A surface crowded with carboxylates poses a problem for a binder: these groups are well solvated, and burying them means replacing their hydrogen bonds to water. The site here, on the helices of a bacterial HEPN domain-containing protein, was rich in acidic side chains, and the binder was a nanobody. All structures and binding outcomes below came from computation, not experiment.

Target sequence: MMPVEKRWLSFAEDDILTAKIALENKIYNQVCFHSQQAVEKLLKGFIEGCGQRAPRTHSLRDLMNICTRIDSSFCQFDSHATILDQYYIPTRYPDALPGMLDSGLPGKNDAKEALEMAQEIMDYIKSK

Starting nanobody: EVQLVESGGGLVEAGGSLRLSCVASGLTFSSYGMAWFRQVPGQEREFVSHITKYVDVEYYADSVKGRFTISRDNAKNAMYLQMNELKPDDTAVYYCAALRGPPLLYRIPGAYDFWGQGTQVTVSS

Predicted complex (target, then binder):
């Protein structure tokens, strides 16, 4: 993988595959976590492919705001970023599971929605 | 040329069941979210159900939730609506629709790229 954005994309694709396998095995918090991780990498790859340095953040809202300033069409994904941001690991809870919500573990529908959102963003970025 | 063709409508008694089909040609079915809308003469099209393109997330109007089930078969370029416990209020022309664009607007008829011609569902009391 030569360009930086292609390396980010490859890692994001691995997260999507991992999320799909987790969905097949009914491990819904892992589906959500890897969906969040995929989008984080996709957005960082887009930013760096446009010649900017991606910030060291896990915030999809922050990354999406940067992407929207580069290409305003990314605003269509603002709600995706807000929803998926919930699935990152909270640092103040050392026993917290990846992809866990404050209200508890996500269900099947939560997991499917998270993966759907990640795949939509991946295909959009690939079309650019 | 893209065509969406609905079938499976008809007359049924209240409490009965129908299964609608929508078969697509001229498009790659897996590239679209698919939906059912319905319309009573003199009213705007009403959202019924949507199934997403990547992982088959299912959305339903509150009025049909628990009674209707949407599904899709990308290999057959087909989408289905299983309608159970039908009520007279379900009487309408049912339309199949395809959405390529942003997922936020799946409830909005104007967002959809292609439409079928509709199939009549009549529920008698």
């Amino acid at each position: 993988m030569m360009p930086v954005e292609k390396r980010w994309l490859s890692f994001a694709e691995d997260d999507i595959l991992t999320a799909k396998i987790a969905l097949e095995n009914k491990i819904y918090n892992q589906v959500c976590f890897h969906s969040q991780q995929a989008v984080e990498k996709l957005l960082k790859g887009f930013i760096e492919g446009c010649g900017q340095r991606a910030p060291r953040t896990h915030s999809l809202r922050d990354l999406m705001n940067i992407c929207t300033r580069i290409d305003s069409s990314f605003c269509q994904f603002d709600s995706h970023a807000t929803i998926l941001d919930q699935y990152y690991i909270p640092t103040r809870y050392p026993d917290a599971l990846p992809g866990m919500l404050d209200s508890g573990l996500p269900g099947k529908n939560d997991a499917k929605e998270a993966l759907e959102m990640a795949q939509e963003i991946m295909d959009y970025i690939k079309s650019k | 040329e893209v065509q969406l063709v609905e079938s499976g409508g008809g007359l049924v008694e209240a409490g009965g069941s129908l299964r609608l089909s929508c078969v697509a040609s001229g498009l790659t079915f897996s590239s679209y979210g698919m939906a059912w809308f319905r319309q009573v003469p003199g009213q705007e099209r009403e959202f019924v159900s949507h199934i997403t393109k990547y992982v088959d997330v299912e959305y339903y109007a509150d009025s049909v939730k628990g009674r209707f089930t949407i599904s899709r078969d990308n290999a057959k370029n087909a989408m289905y609506l299983q309608m159970n416990e039908l009520k007279p209020d379900d009487t309408a022309v049912y339309y199949c629709a395809a959405l390529r664009g942003p997922p936020l607007l799946y409830r909005i008829p104007g967002a959809y790229d292609f439409w079928g011609q509709g199939t009549q569902v009549t529920v008698s009391s």

Numbering is sequential along each chain. At the start, the binder's CDR2 loop made most of the contacts, clustered around target E116. Each trial made swaps in the parent, the best binder so far.

## Trial 1: positions 52, 53 and 54

The swaps were T to Y at position 52, K to N at position 53 and Y to F at position 54. All three old residues hydrogen-bonded to target E116, and Y54 also to target D123. Scoring this set suggested far poorer binding, and it was dropped. No reliable pose emerged, so the cause stayed unclear.

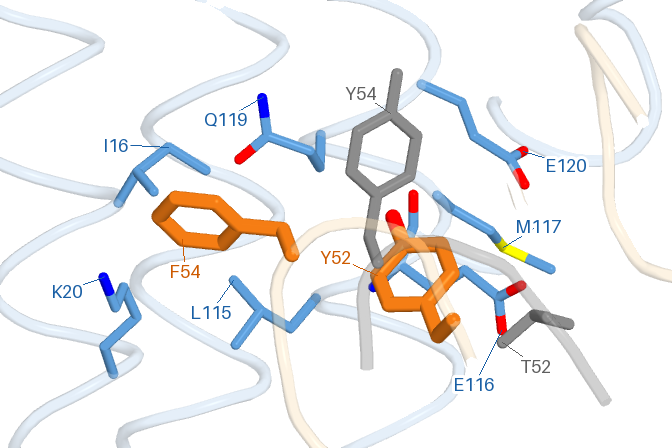
Y to F at position 54 and T to Y at position 52 near target E116, Q119 and E120, with old side chains gray, new ones orange and target residues blue. Dashes in these pictures mark polar contacts in a single prediction; only those that persist from model to model count as bonds in the text.

## Trial 2: position 107

R to G at position 107 changed a CDR3 residue with no lasting target contact. Binding was expected to decrease relative to the parent, which was retained. The variant's placement was uncertain, and contacts did not explain the loss.

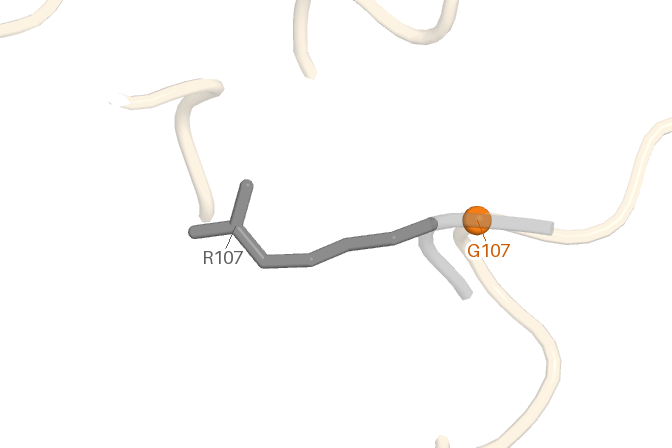
R to G at position 107, with no target residue close enough to draw.

## Trial 3: positions 31 and 53

S to T at position 31, in CDR1, came with K to R at position 53. S31 had no regular partner, while K53 made a backbone hydrogen bond to target E116. The binder was now predicted to bind far more readily and became the parent.

R53 formed a salt bridge with target E120, whereas T31 stayed uninvolved. In CDR3, P102 gained contacts with target F77 and E120, and L104 with target Q76. Arginine's longer reach and broad guanidinium group plausibly suited the acidic helix, although this trial could not separate the swaps.

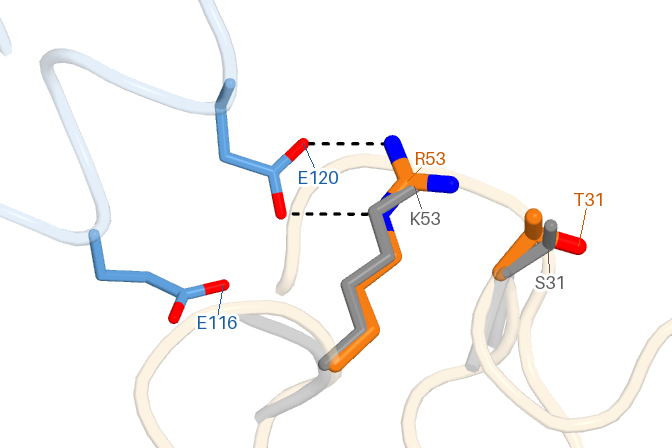
K to R at position 53 and S to T at position 31, with target E116 and E120.

## Trial 4: position 102

P to V at position 102 replaced the ring resting against target F77 and E120. For this binder, the swap greatly hindered predicted binding and was discarded. V102 touched only target Q76. Proline's restricted backbone may have held CDR3 in a useful shape.

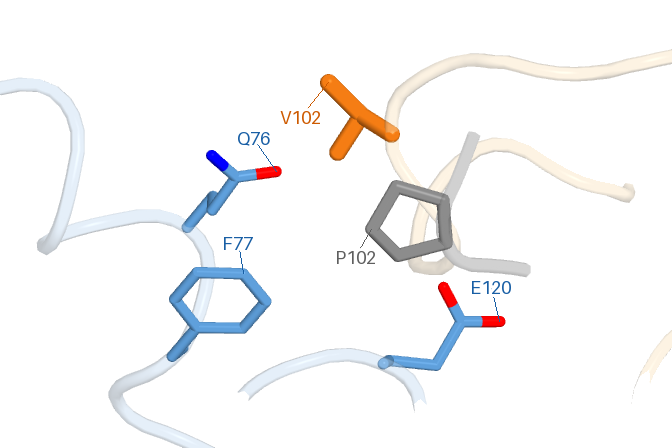
P to V at position 102, with target Q76, F77 and E120.

## Trial 5: positions 56, 103 and 107

This trial combined D to L at position 56, P to S at position 103 and R to G at position 107. D56 made a backbone hydrogen bond to target K112, P103 grazed target E120, and R107 had no stable contact. Scoring suggested better binding, and all three were carried forward.

L56 kept the backbone bond, and S103 hydrogen-bonded to target E120 through both backbone and side chain. Binder R53 traded its salt bridge for a backbone bond to target E116. Binder P102 gained target Q76 and H80 but left E120, and binder V57 lost target E116. Serine offers a carboxylate the NH and hydroxyl that proline lacks, and removing aspartate may have eased repulsion, but neither effect was isolated.

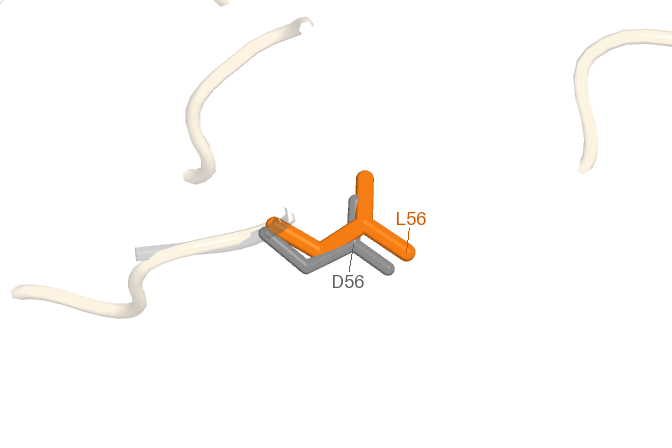
D to L at position 56, with no target residue near enough to show.

## Trial 6: position 104

L to F at position 104 altered a side chain nestled against target S79, H80, I83 and M117. Binding was expected to fall sharply, so the parent stayed. F104 reached only the first two, suggesting that a flat ring fitted this patch less well than branched leucine.

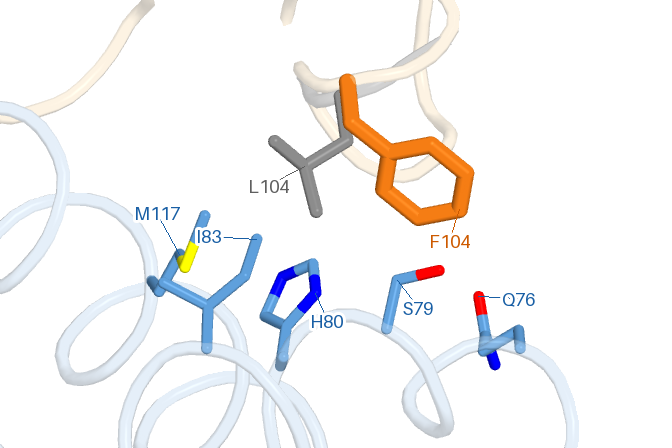
L to F at position 104, with target S79, H80, I83 and M117.

## Trial 7: positions 54, 55 and 111

The swaps were Y to S at position 54, V to I at position 55 and A to G at position 111. Y54 lay along target E116, Q119, E120 and D123, and V55 against target K112, L115 and E116. A111, in CDR3, had no persistent contact. The binder was modelled as binding far less readily and was set aside. Its pose was unresolved, though losing tyrosine's broad surface was a plausible cause.

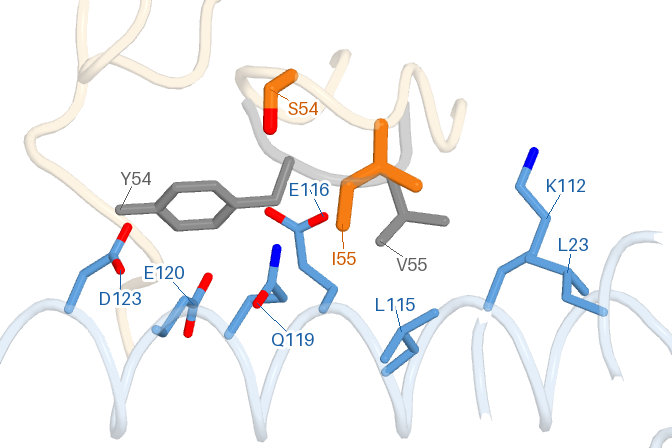
V to I at position 55 and Y to S at position 54, overlaid on the parent's pose beside target K112, L115, E116 and D123.

## Trial 8: positions 54, 56 and 59

Y to G at position 54 accompanied L to I at position 56 and Y to W at position 59. The old residues' hydrogen-bond partners included target D123, K112 and E113, respectively. Together the swaps severely hindered predicted binding and were not kept. No dependable pose was found, but removing two tyrosine hydroxyls may have left carboxylates without partners.

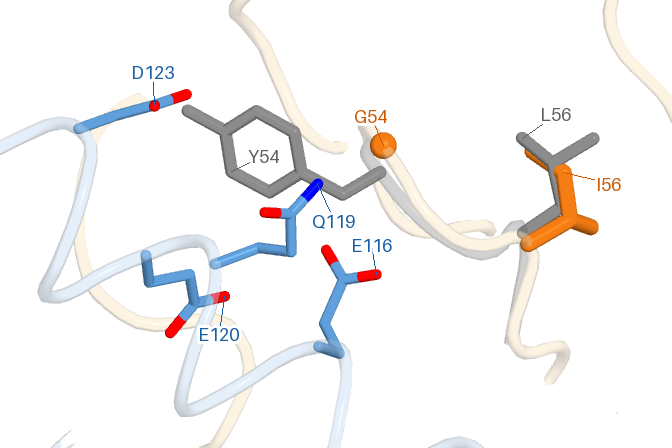
Y to G at position 54 and L to I at position 56, overlaid on the parent's pose beside target E116, Q119, E120 and D123.

## Trial 9: positions 103 and 104

S to A at position 103 was paired with L to W at position 104. S103 bonded to target E120, and L104 covered the patch around target I83. Scoring suggested much poorer binding, leaving the parent in place. The complex could not be modelled with confidence, and either the missing hydroxyl or the bulky indole could have been responsible.

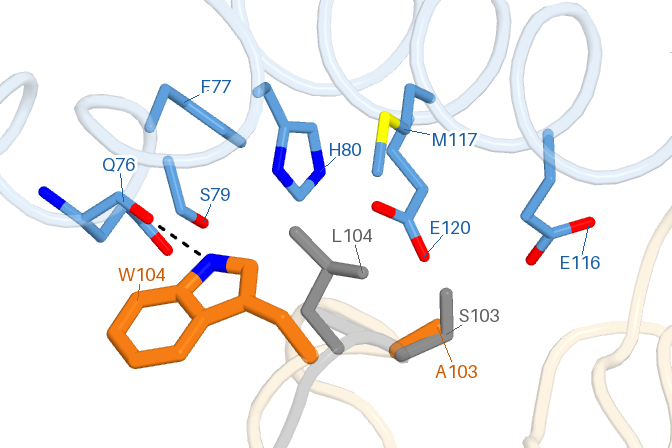
L to W at position 104 and S to A at position 103, with target S79, H80, M117 and E120.

## Trial 10: position 102

P to W at position 102 replaced a proline that now touched target Q76 and H80. Binding was expected to decrease, and proline stayed. Yet W102 hydrogen-bonded to target Q76 and lay against target Q76, F77, H80, E120 and Y124. Those extra contacts did not explain the result; as with valine, lost backbone restraint may have mattered more.

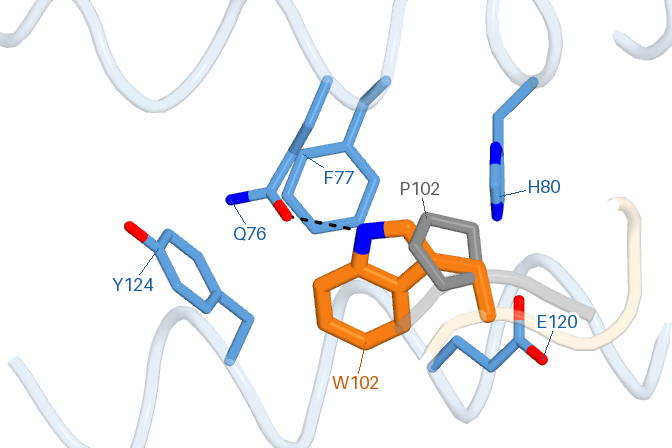
P to W at position 102, with target Q76, F77, H80, E120 and Y124.

## Trial 11: positions 52, 54 and 56

The swaps were T to Y at position 52, Y to F at position 54 and L to N at position 56. The old residues bonded to target E116, D123 and K112, respectively, among other contacts. The variant was predicted to bind far less readily and was dropped. With no trustworthy pose, crowding at position 52 and the lost hydroxyl at position 54 remained only possible causes.

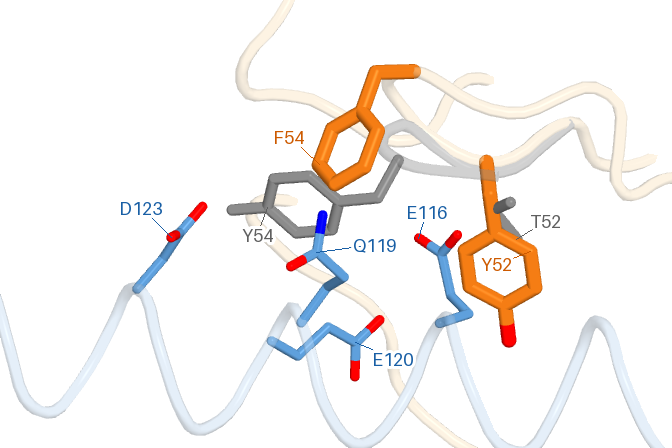
Y to F at position 54 and T to Y at position 52, overlaid on the parent's pose near target E116 and D123.

## Trial 12: positions 52, 54 and 59

T to Y at position 52, Y to I at position 54 and Y to F at position 59 changed side chains bonded to target E116, D123 and E113, respectively. This combination strongly hindered computed binding, and the parent stood. No clear pose emerged, perhaps because several hydroxyl-to-carboxylate bonds were disturbed together.

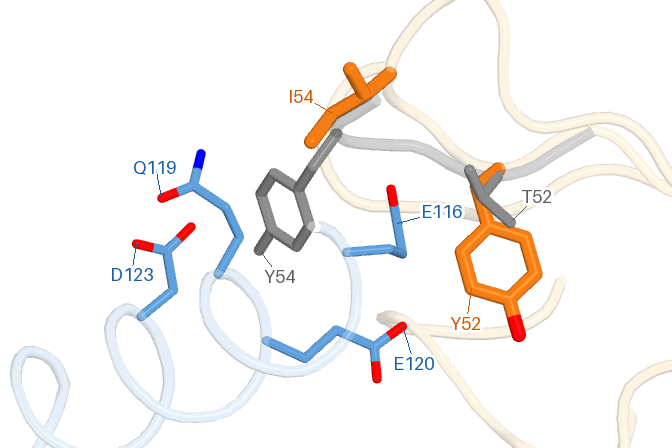
Y to I at position 54 and T to Y at position 52, overlaid on the parent's pose near target E116 and D123.

## Trial 13: position 110

G to D at position 110 changed a CDR3 residue with no consistent target contact. Scoring suggested better binding, and the variant became the parent. D110 found no steady partner either, and binder V57 and Y59 stopped packing against target E113. The contacts left the gain unexplained.

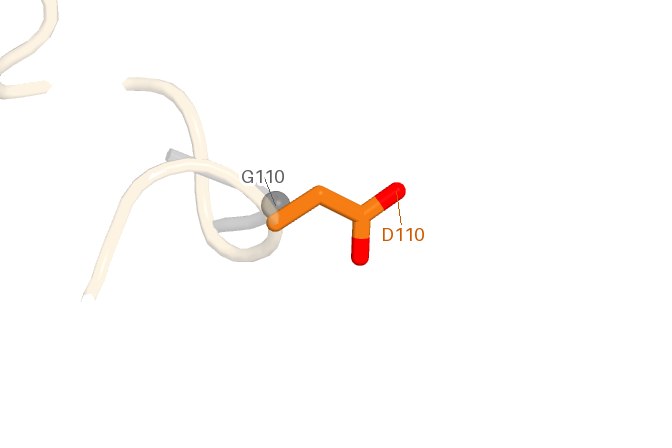
G to D at position 110, with no target residue within drawing range.

## Trial 14: position 31

T to S at position 31 restored the original residue where threonine made no lasting contact. Binding was expected to stay about level with the parent, so T31 remained. S31 was likewise uninvolved, though binder V57 and Y59 regained packing against target E113. This pointed to R53 as the likelier source of the gain in trial 3.

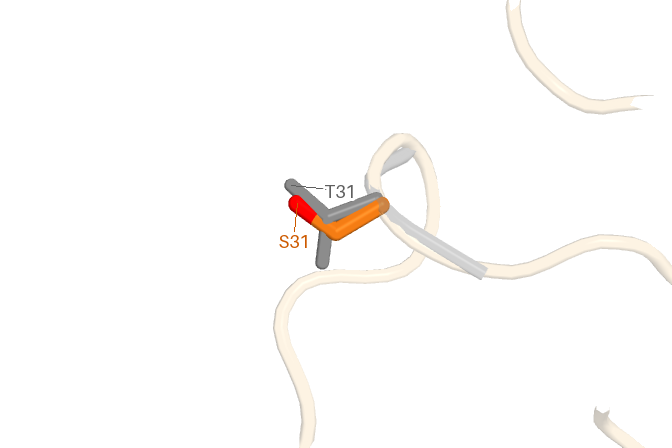
T to S at position 31, with no target residue close enough to show.

## Trial 15: position 54

Y to H at position 54 changed only the tyrosine spanning target E116, Q119, E120 and D123. The binder was now predicted to bind far less readily, and tyrosine was kept. The pose was uncertain, but histidine's shorter ring probably could not combine the same packing with a bond to target D123.

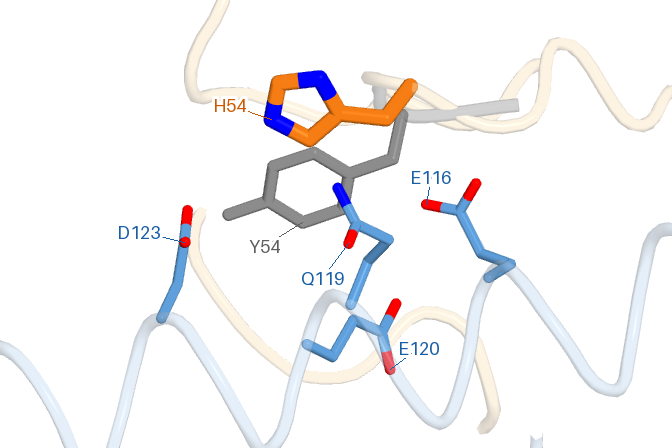
Y to H at position 54, overlaid on the parent's pose beside target E116, Q119, E120 and D123.

## Trial 16: position 53

R to I at position 53 replaced a residue whose remaining contact was a backbone bond to target E116. The swap greatly hindered predicted binding and was rejected. I53 preserved that bond, while binder P102 lost target H80. Positive charge near the acidic helix may have helped even without a salt bridge.

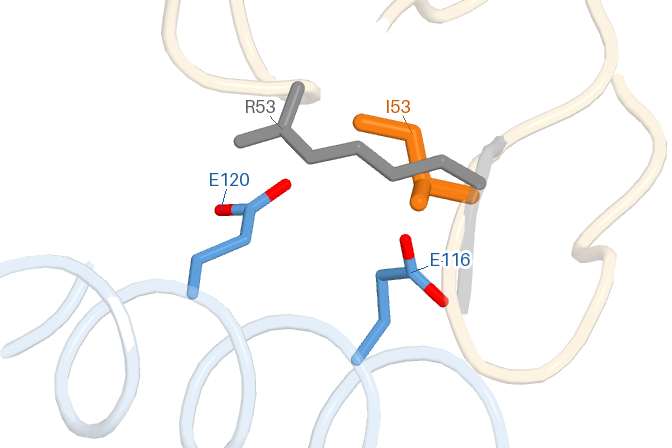
R to I at position 53, with target E116 and E120.

## What the predictions favored

The best design came from trial 13 and was predicted to bind far better than the start. It carried T31, R53, L56, S103, G107 and D110.

Final nanobody: EVQLVESGGGLVEAGGSLRLSCVASGLTFSTYGMAWFRQVPGQEREFVSHITRYVLVEYYADSVKGRFTISRDNAKNAMYLQMNELKPDDTAVYYCAALRGPSLLYGIPDAYDFWGQGTQVTVSS

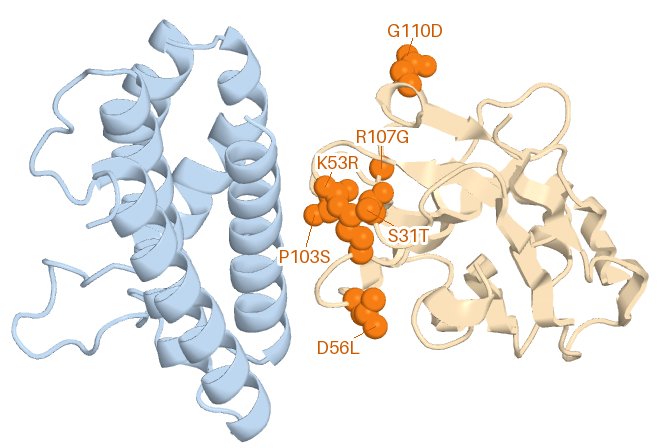
The final complex, with the target pale blue, the binder pale orange and side chains that differ from the start as orange spheres.

Along the acidic helix, the predictions favored hydroxyl donors: binder T52 for target E116, Y54 for target D123, Y59 for target E113 and S103 for target E120. Of these, only Y54 was tested alone, and every variant lacking it fared far worse. Arginine was preferred at binder position 53, while V55 and V57 supplied compact packing and L56 a backbone bond.

In CDR3, the predictions favored proline at position 102 against target Q76 and H80, and leucine at position 104 against target S79, H80 and I83. Aspartate at position 110 helped for no evident reason. The changes to avoid were replacing binder Y54 or P102, putting hydrophobic isoleucine at position 53 and introducing an aromatic ring at position 104.